A tryptophan on a beta strand stands out at the site examined here, beside a helical surface of mixed greasy and acidic side chains. The target was a PqqD family protein, possibly a single domain of it, and the binder was a nanobody, numbered sequentially along its chain. All structures and effects were computed by a prediction model, not measured.

Target: MDLPKKTKEMAWSKLGETYILVDPATNKTFNIDTTSFLIWVQCDGKTSVEDMTDIFSVNGNRDIVKAAIVGIIDKLKDYGLVSLSS

Starting nanobody: QVQLVESGGGLVQPGGSLRLSCAASGSISDFFAVGWYRQAPGEQRESVASMFGEGATLYADSVKGRFTISRDNAKNTVALQMNSLKPEDTAVYYCHAYRRRRRGGRHYWGQGTQVTVSS

Predicted structure:
Amino acid sequence: MDLPKKTKEMAWSKLGETYILVDPATNKTFNIDTTSFLIWVQCDGKTSVEDMTDIFSVNGNRDIVKAAIVGIIDKLKDYGLVSLSS
Amino acid sequence: QVQLVESGGGLVQPGGSLRLSCAASGSISDFFAVGWYRQAPGEQRESVASMFGEGATLYADSVKGRFTISRDNAKNTVALQMNSLKPEDTAVYYCHAYRRRRRGGRHYWGQGTQVTVSS
Repeated sequence: MDLPKKTKEMAWSKLGETYILVDPATNKTFNIDTTSFLIWVQCDGKTSVEDMTDIFSVNGNRDIVKAAIVGIIDKLKDYGLVSLSS
Repeated sequence: QVQLVESGGGLVQPGGSLRLSCAASGSISDFFAVGWYRQAPGEQRESVASMFGEGATLYADSVKGRFTISRDNAKNTVALQMNSLKPEDTAVYYCHAYRRRRRGGRHYWGQGTQVTVSS
């Protein structure tokens, strides 16, 4: 079971429906939407993709919701913002 | 054991407002997520508004700008302010909480409170 974890601490601020994350070591910024921010916040090494899916898909399209969450996590991983354990 | 009790439902005219409240028997600051769901007759239960531990909020598109979720950790309550109500908002509204556990999480649900928007 994958347990995504933030790779580093990031400063952040909210601007409308967008969150701006700033790496204090490099000054790189990442603009992400609210859903992606909520997923990133949950990446604490203890919250599984199944837990995240449980929250966002209570009575509905669980497979669609899980695929979206996995896609968001993959993008966050590509940005270097999260890592996965195996 | 956690218990959630909703109040504040009722009958209201289109364009009116209601404020739902949910009292919890446990500390709401210990939950990963708290929020509100609704279910209209013949429909599946759907998410309306959620609030996460850092205070981030998520709303269904159909209620954005009209509904506001809030919490009072001292009173151990979660509230939903519903403005500009429409007939399609008619449903039973359920308080919801999600607690992480070492081996998966657990959902908690209230018994529901009826909201009826009648023209």

The starting design, which the model could not place reliably on the target, was the first running best.

## Trial 1

F32->L in CDR1 and R100->Y in CDR3 were predicted to impair binding. The pair removed a ring from one loop and a positive charge from the other. With neither design reliably placed, contacts could not explain the loss.

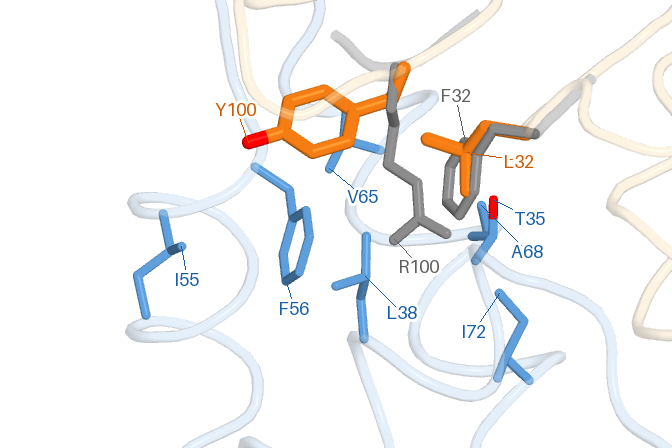
F32->L and R100->Y near target L38, I55 and F56, with the old binder overlaid on the new pose (old side chains gray, new orange, target residues blue). Dashes in these pictures mark polar contacts in a single prediction; the text goes by what most predictions agree on, which may be fewer bonds.

## Trial 2

With F52->M in CDR2 and Y98->R and G105->H in CDR3, predicted binding was weaker. Two aromatic side chains gave way to flexible ones, and the binding position remained uncertain.

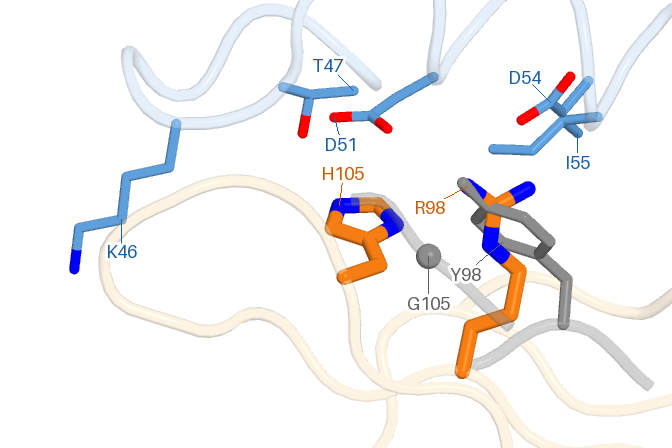
Y98->R and G105->H with target T47, D51, D54 and I55.

## Trial 3

F32->S with R100->Y gave a predicted loss. Small, polar serine fared like leucine in trial 1, but the shared tyrosine and the unsettled pose left the cause open.

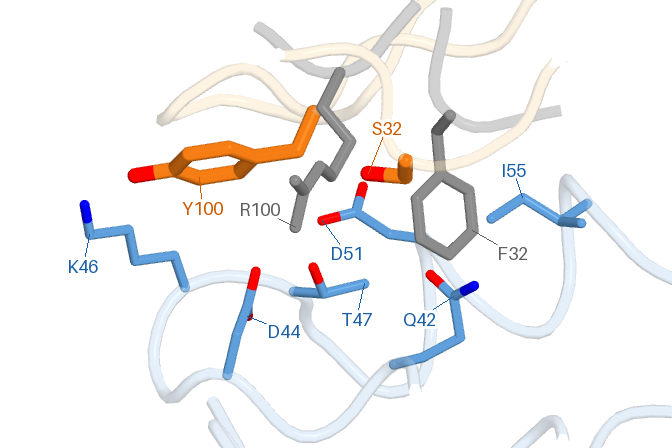
F32->S and R100->Y with target Q42, T47, D51 and I55.

## Trial 4

F52->L, R100->M and G104->H made the nanobody less likely to bind, by the model. Leucine and methionine offered greasy surface in place of a ring and a charge, but no dependable interface emerged.

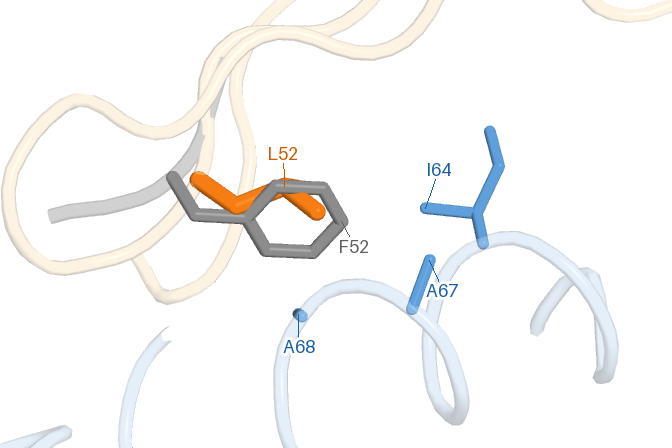
F52->L with target I64, A67 and A68, the old binder overlaid on the new pose.

## Trial 5

A56->I in CDR2, with Y98->L and G105->H, was predicted to diminish binding. Placement was again too uncertain to judge any one side chain.

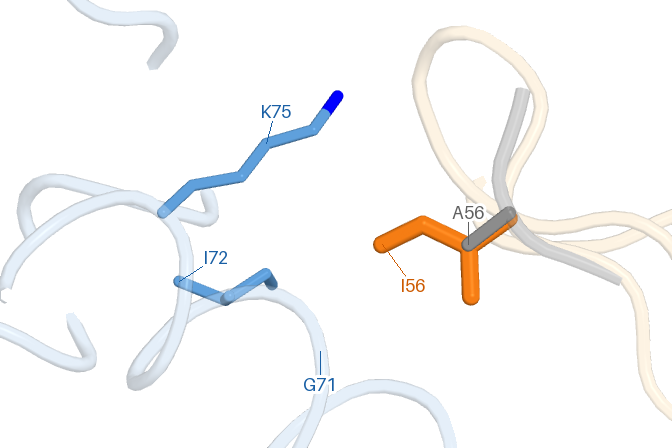
A56->I with target G71, I72 and K75, the old binder overlaid on the new pose.

## Trial 6

F52->M, E54->K and Y98->W left predicted binding about the same. A defined pose did appear. Binder M52 lay against target L38, I55 and F56, while binder W98 rested on target D51, D54 and I55 and hydrogen-bonded to that D54. Binder K54 found no steady partner. The replacements were not kept.

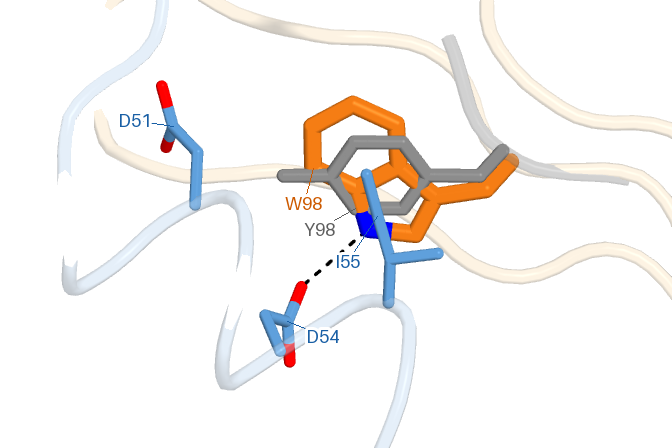
Y98->W with target D51, D54 and I55.

## Trial 7

Predicted binding was weaker after F52->V, R100->M and H107->L. All three new side chains were nonpolar, and no reliable pose was available to explain the result. The starting design remained the running best.

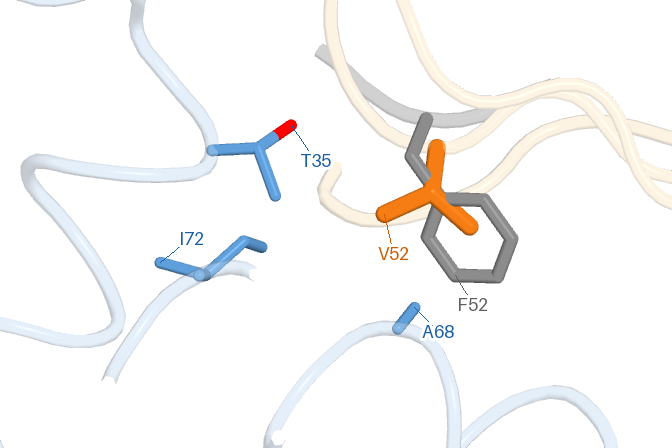
F52->V with target T35, A68 and I72, the old binder overlaid on the new pose.

## Trial 8

G53->I, G104->V and G105->N produced a large predicted gain. The nanobody now had a defined position, with its I53 against target V41 and its N105 hydrogen-bonded to target D51. Binder V104 made no steady contact.

Isoleucine supplied a greasy partner for valine, and the asparagine amide suited an acidic neighbor. Replacing three glycines may also have stiffened the loops, though these contributions could not be separated. This design became the running best.

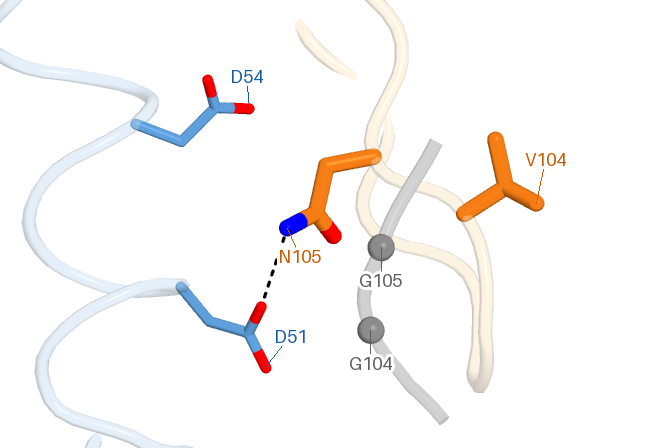
G104->V and G105->N with target D51 and D54.

## Trial 9

E54->L, G55->D and Y98->F were predicted to improve binding. Binder L54 touched target W12, F37 and V41, as the glutamate had, so removing a charge from this hydrophobic patch plausibly helped. Binder D55 only grazed target K14. Binder F98 stayed against target D54 and I55 without the tyrosine's hydrogen bond, while binder N105 gained one to that aspartate.

Binder Q44, A56 and L58 lost contacts with target N59, F37 and L38, respectively. All three replacements were carried forward.

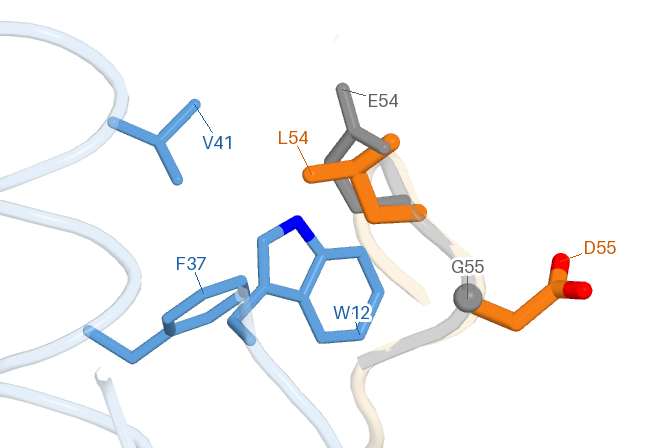
E54->L and G55->D with target W12, F37 and V41.

## Trial 10

I53->D, L54->V and N105->V caused a large predicted loss. The model could no longer place the nanobody reliably. The replacements put a charge where isoleucine had met target V41, shortened the side chain facing target W12 and F37, and removed the amide bonded to target D54. Any of these could have contributed.

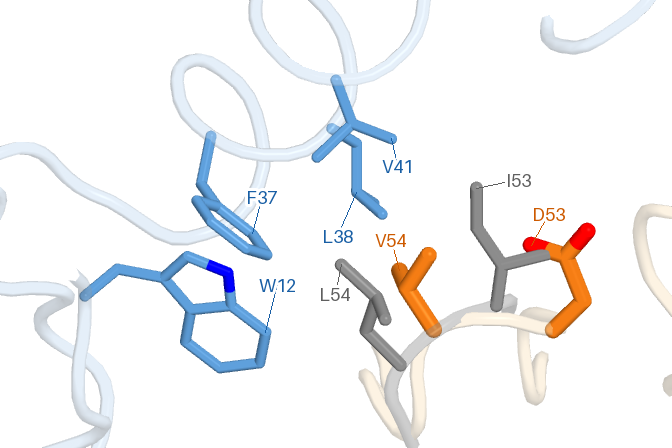
I53->D and L54->V with target W12, F37, L38 and V41.

## Trial 11

With F52->I, T57->I and F98->V, the nanobody was far less likely to bind, by the model. Its pose changed. Binder residue 52 left target L38 and F56 for N59 and V65, and binder residue 98 left target D54 and I55 for V58. Binder I57 lost the threonine's faint contacts with target K14 and T34. The smaller, branched side chains may have been poor substitutes for two broad rings.

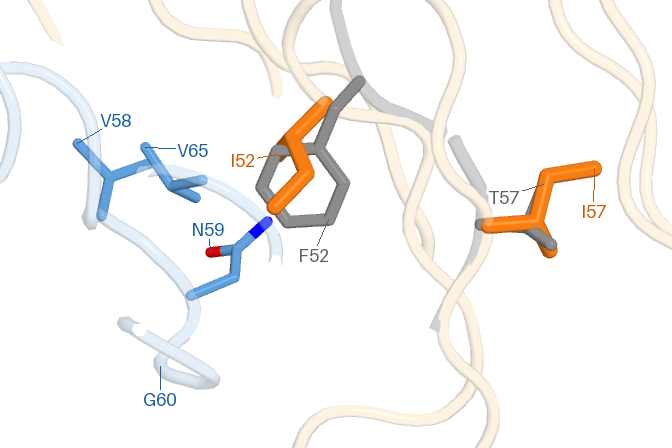
F52->I and T57->I with target V58, N59 and V65, the old binder overlaid on the new pose.

## Trial 12

I53->W and A56->L were predicted to diminish binding sharply. Binder W53 still reached target V41, but binder L56 met target Y19 and F37 instead of L38. Between them, binder L54 lost target W12 and F37, which suggested that the added bulk had displaced part of CDR2.

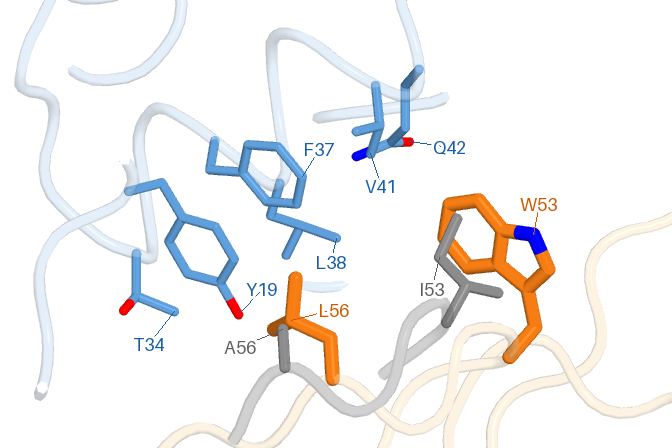
I53->W and A56->L with target Y19, F37, L38 and V41.

## Trial 13

Predicted binding was much weaker with L54->V and R100->Y. No dependable pose remained. In the running best, binder R100 hydrogen-bonded to target Q42 and the backbone of target D51, and lay against target T47. Tyrosine probably could not reproduce arginine's multiple hydrogen bonds, although the shortened binder residue 54, shared with trial 10, was another possible cause.

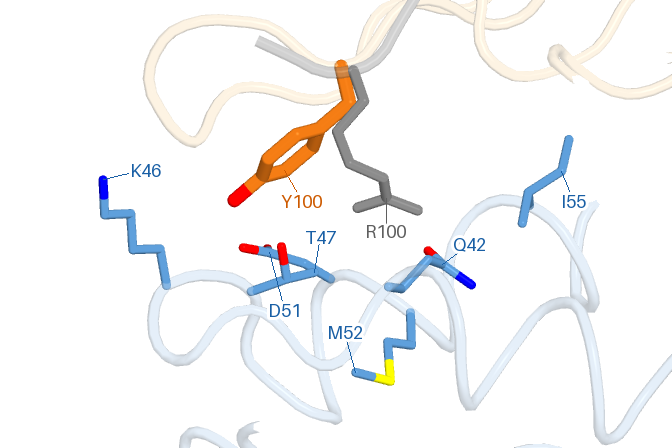
R100->Y with target Q42, T47 and D51, the variant overlaid on the earlier design's pose.

## Trial 14

I53->L, F98->Y and H107->V were predicted to impair binding. The nanobody adopted another pose, with its L53 on target D33, T35 and I72 instead of V41, and its Y98 on target N61 and V65. Binder V107 brushed target N61, whereas the histidine had brushed target D54, I55 and V58. Tyrosine at binder position 98 had suited the earlier pose in trial 8, so it seemed unlikely to explain the move alone.

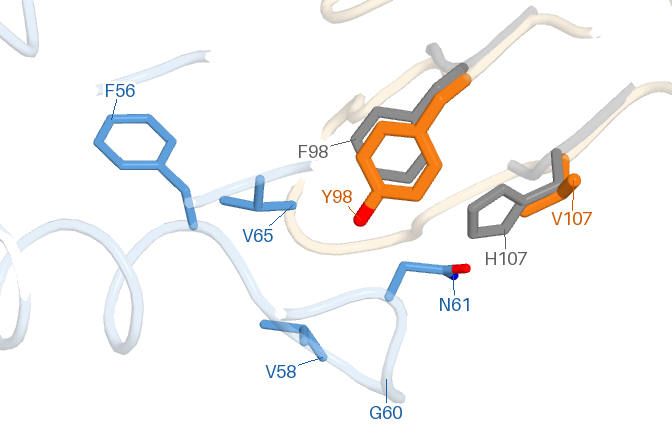
F98->Y and H107->V with target F56, V58, N61 and V65, the old binder overlaid on the new pose.

## Trial 15

A large predicted loss followed L58->Y and R100->L. Placement became uncertain. Leucine at binder position 100 could not supply the side-chain hydrogen bonds that arginine offered target Q42 and D51. Tyrosine may also have been too bulky where binder L58 had touched target T34.

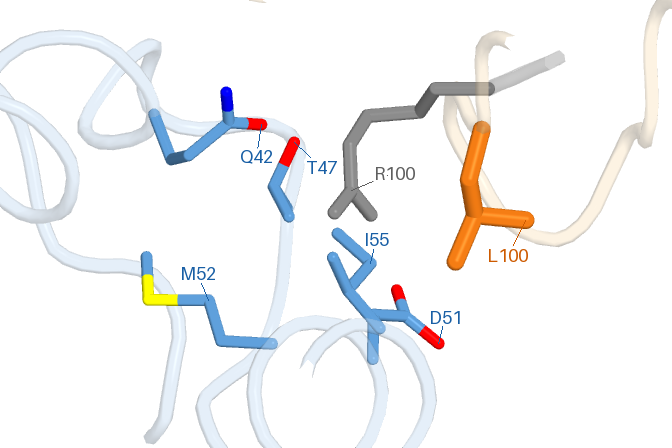
R100->L with target Q42, T47, D51 and I55.

## Trial 16

A56->I and L58->M were predicted to boost binding. Binder I56 kept the alanine's contact with target L38 and added F37. Binder M58 extended from target T34 to T35 and L38, and binder F32 also gained L38. Isoleucine and flexible methionine appeared to cover this helix more fully.

A56->I had been part of a predicted loss in trial 5, but with different partners and no settled pose. Here the pair entered the running best.

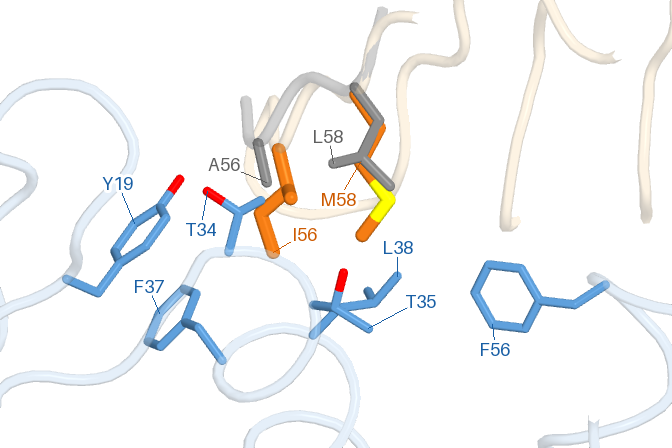
A56->I and L58->M with target T34, T35, F37 and L38.

## Trial 17

F52->Y, F98->L and R100->G made predicted binding far weaker. The model again found no reliable position. The replacements added a hydroxyl to the ring facing target L38 and F56, removed the ring on target D54 and I55, and eliminated the arginine bonded to target Q42 and D51. Their separate effects were unknown.

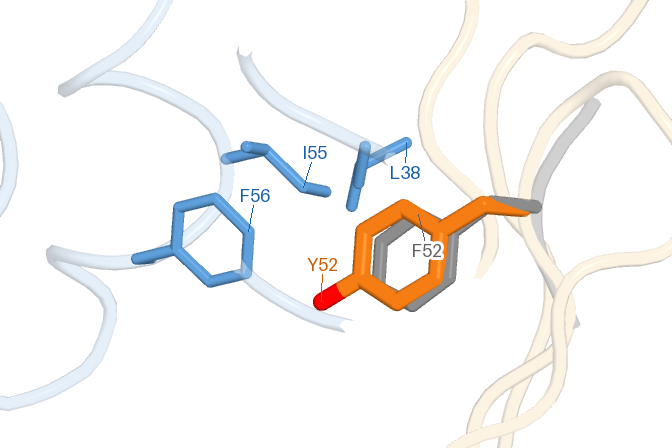
F52->Y with target L38, I55 and F56, the variant overlaid on the earlier design's pose.

## The final design and the target's preferences

The design from trial 16 was the best overall, with a confidently modelled interface and far stronger predicted binding than the start. It carried G53->I, E54->L, G55->D, A56->I, L58->M, Y98->F, G104->V and G105->N.

Final nanobody: QVQLVESGGGLVQPGGSLRLSCAASGSISDFFAVGWYRQAPGEQRESVASMFILDITMYADSVKGRFTISRDNAKNTVALQMNSLKPEDTAVYYCHAFRRRRRVNRHYWGQGTQVTVSS

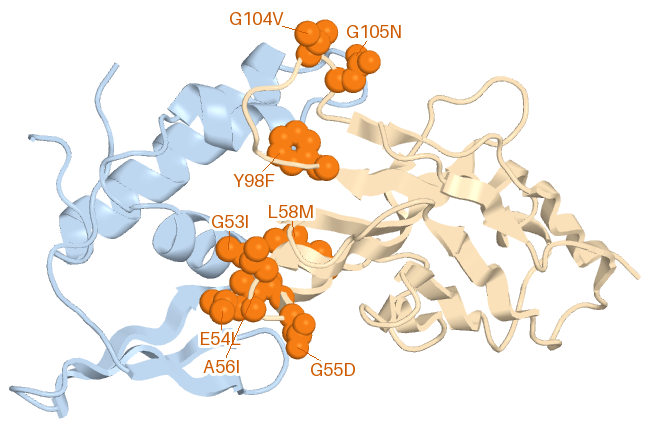
The final complex, with the target pale blue, the binder pale orange and side chains that differ from the start as orange spheres.

The predictions favored medium-sized hydrophobic side chains in CDR2. Binder I53 and L54 covered target V41, while binder I56 and M58 together covered target T34, T35, F37 and L38. The earlier contact with target W12 did not persist in the final design.

Aromatic rings occupied the adjoining surface: binder F52 on target L38 and F56, binder F32 on target L38, Q42 and I55, and binder F98 on target D54 and I55. The polar edge suited hydrogen-bonding groups, with binder R100 engaging target Q42 and the D51 backbone, and binder H107 the target D54 backbone. In the framework, Y37 and W109 met target V58, R45 made a backbone hydrogen bond with target N59, and K64 formed a salt bridge with target E17.

The predictions disfavored every design that replaced binder R100, and none that replaced binder F52 improved. They also weighed against aspartate or tryptophan at binder position 53, valine at 54, tyrosine at 58, and aliphatic side chains at 98. Because replacements were always tested in groups, these preferences remained inferences about individual positions.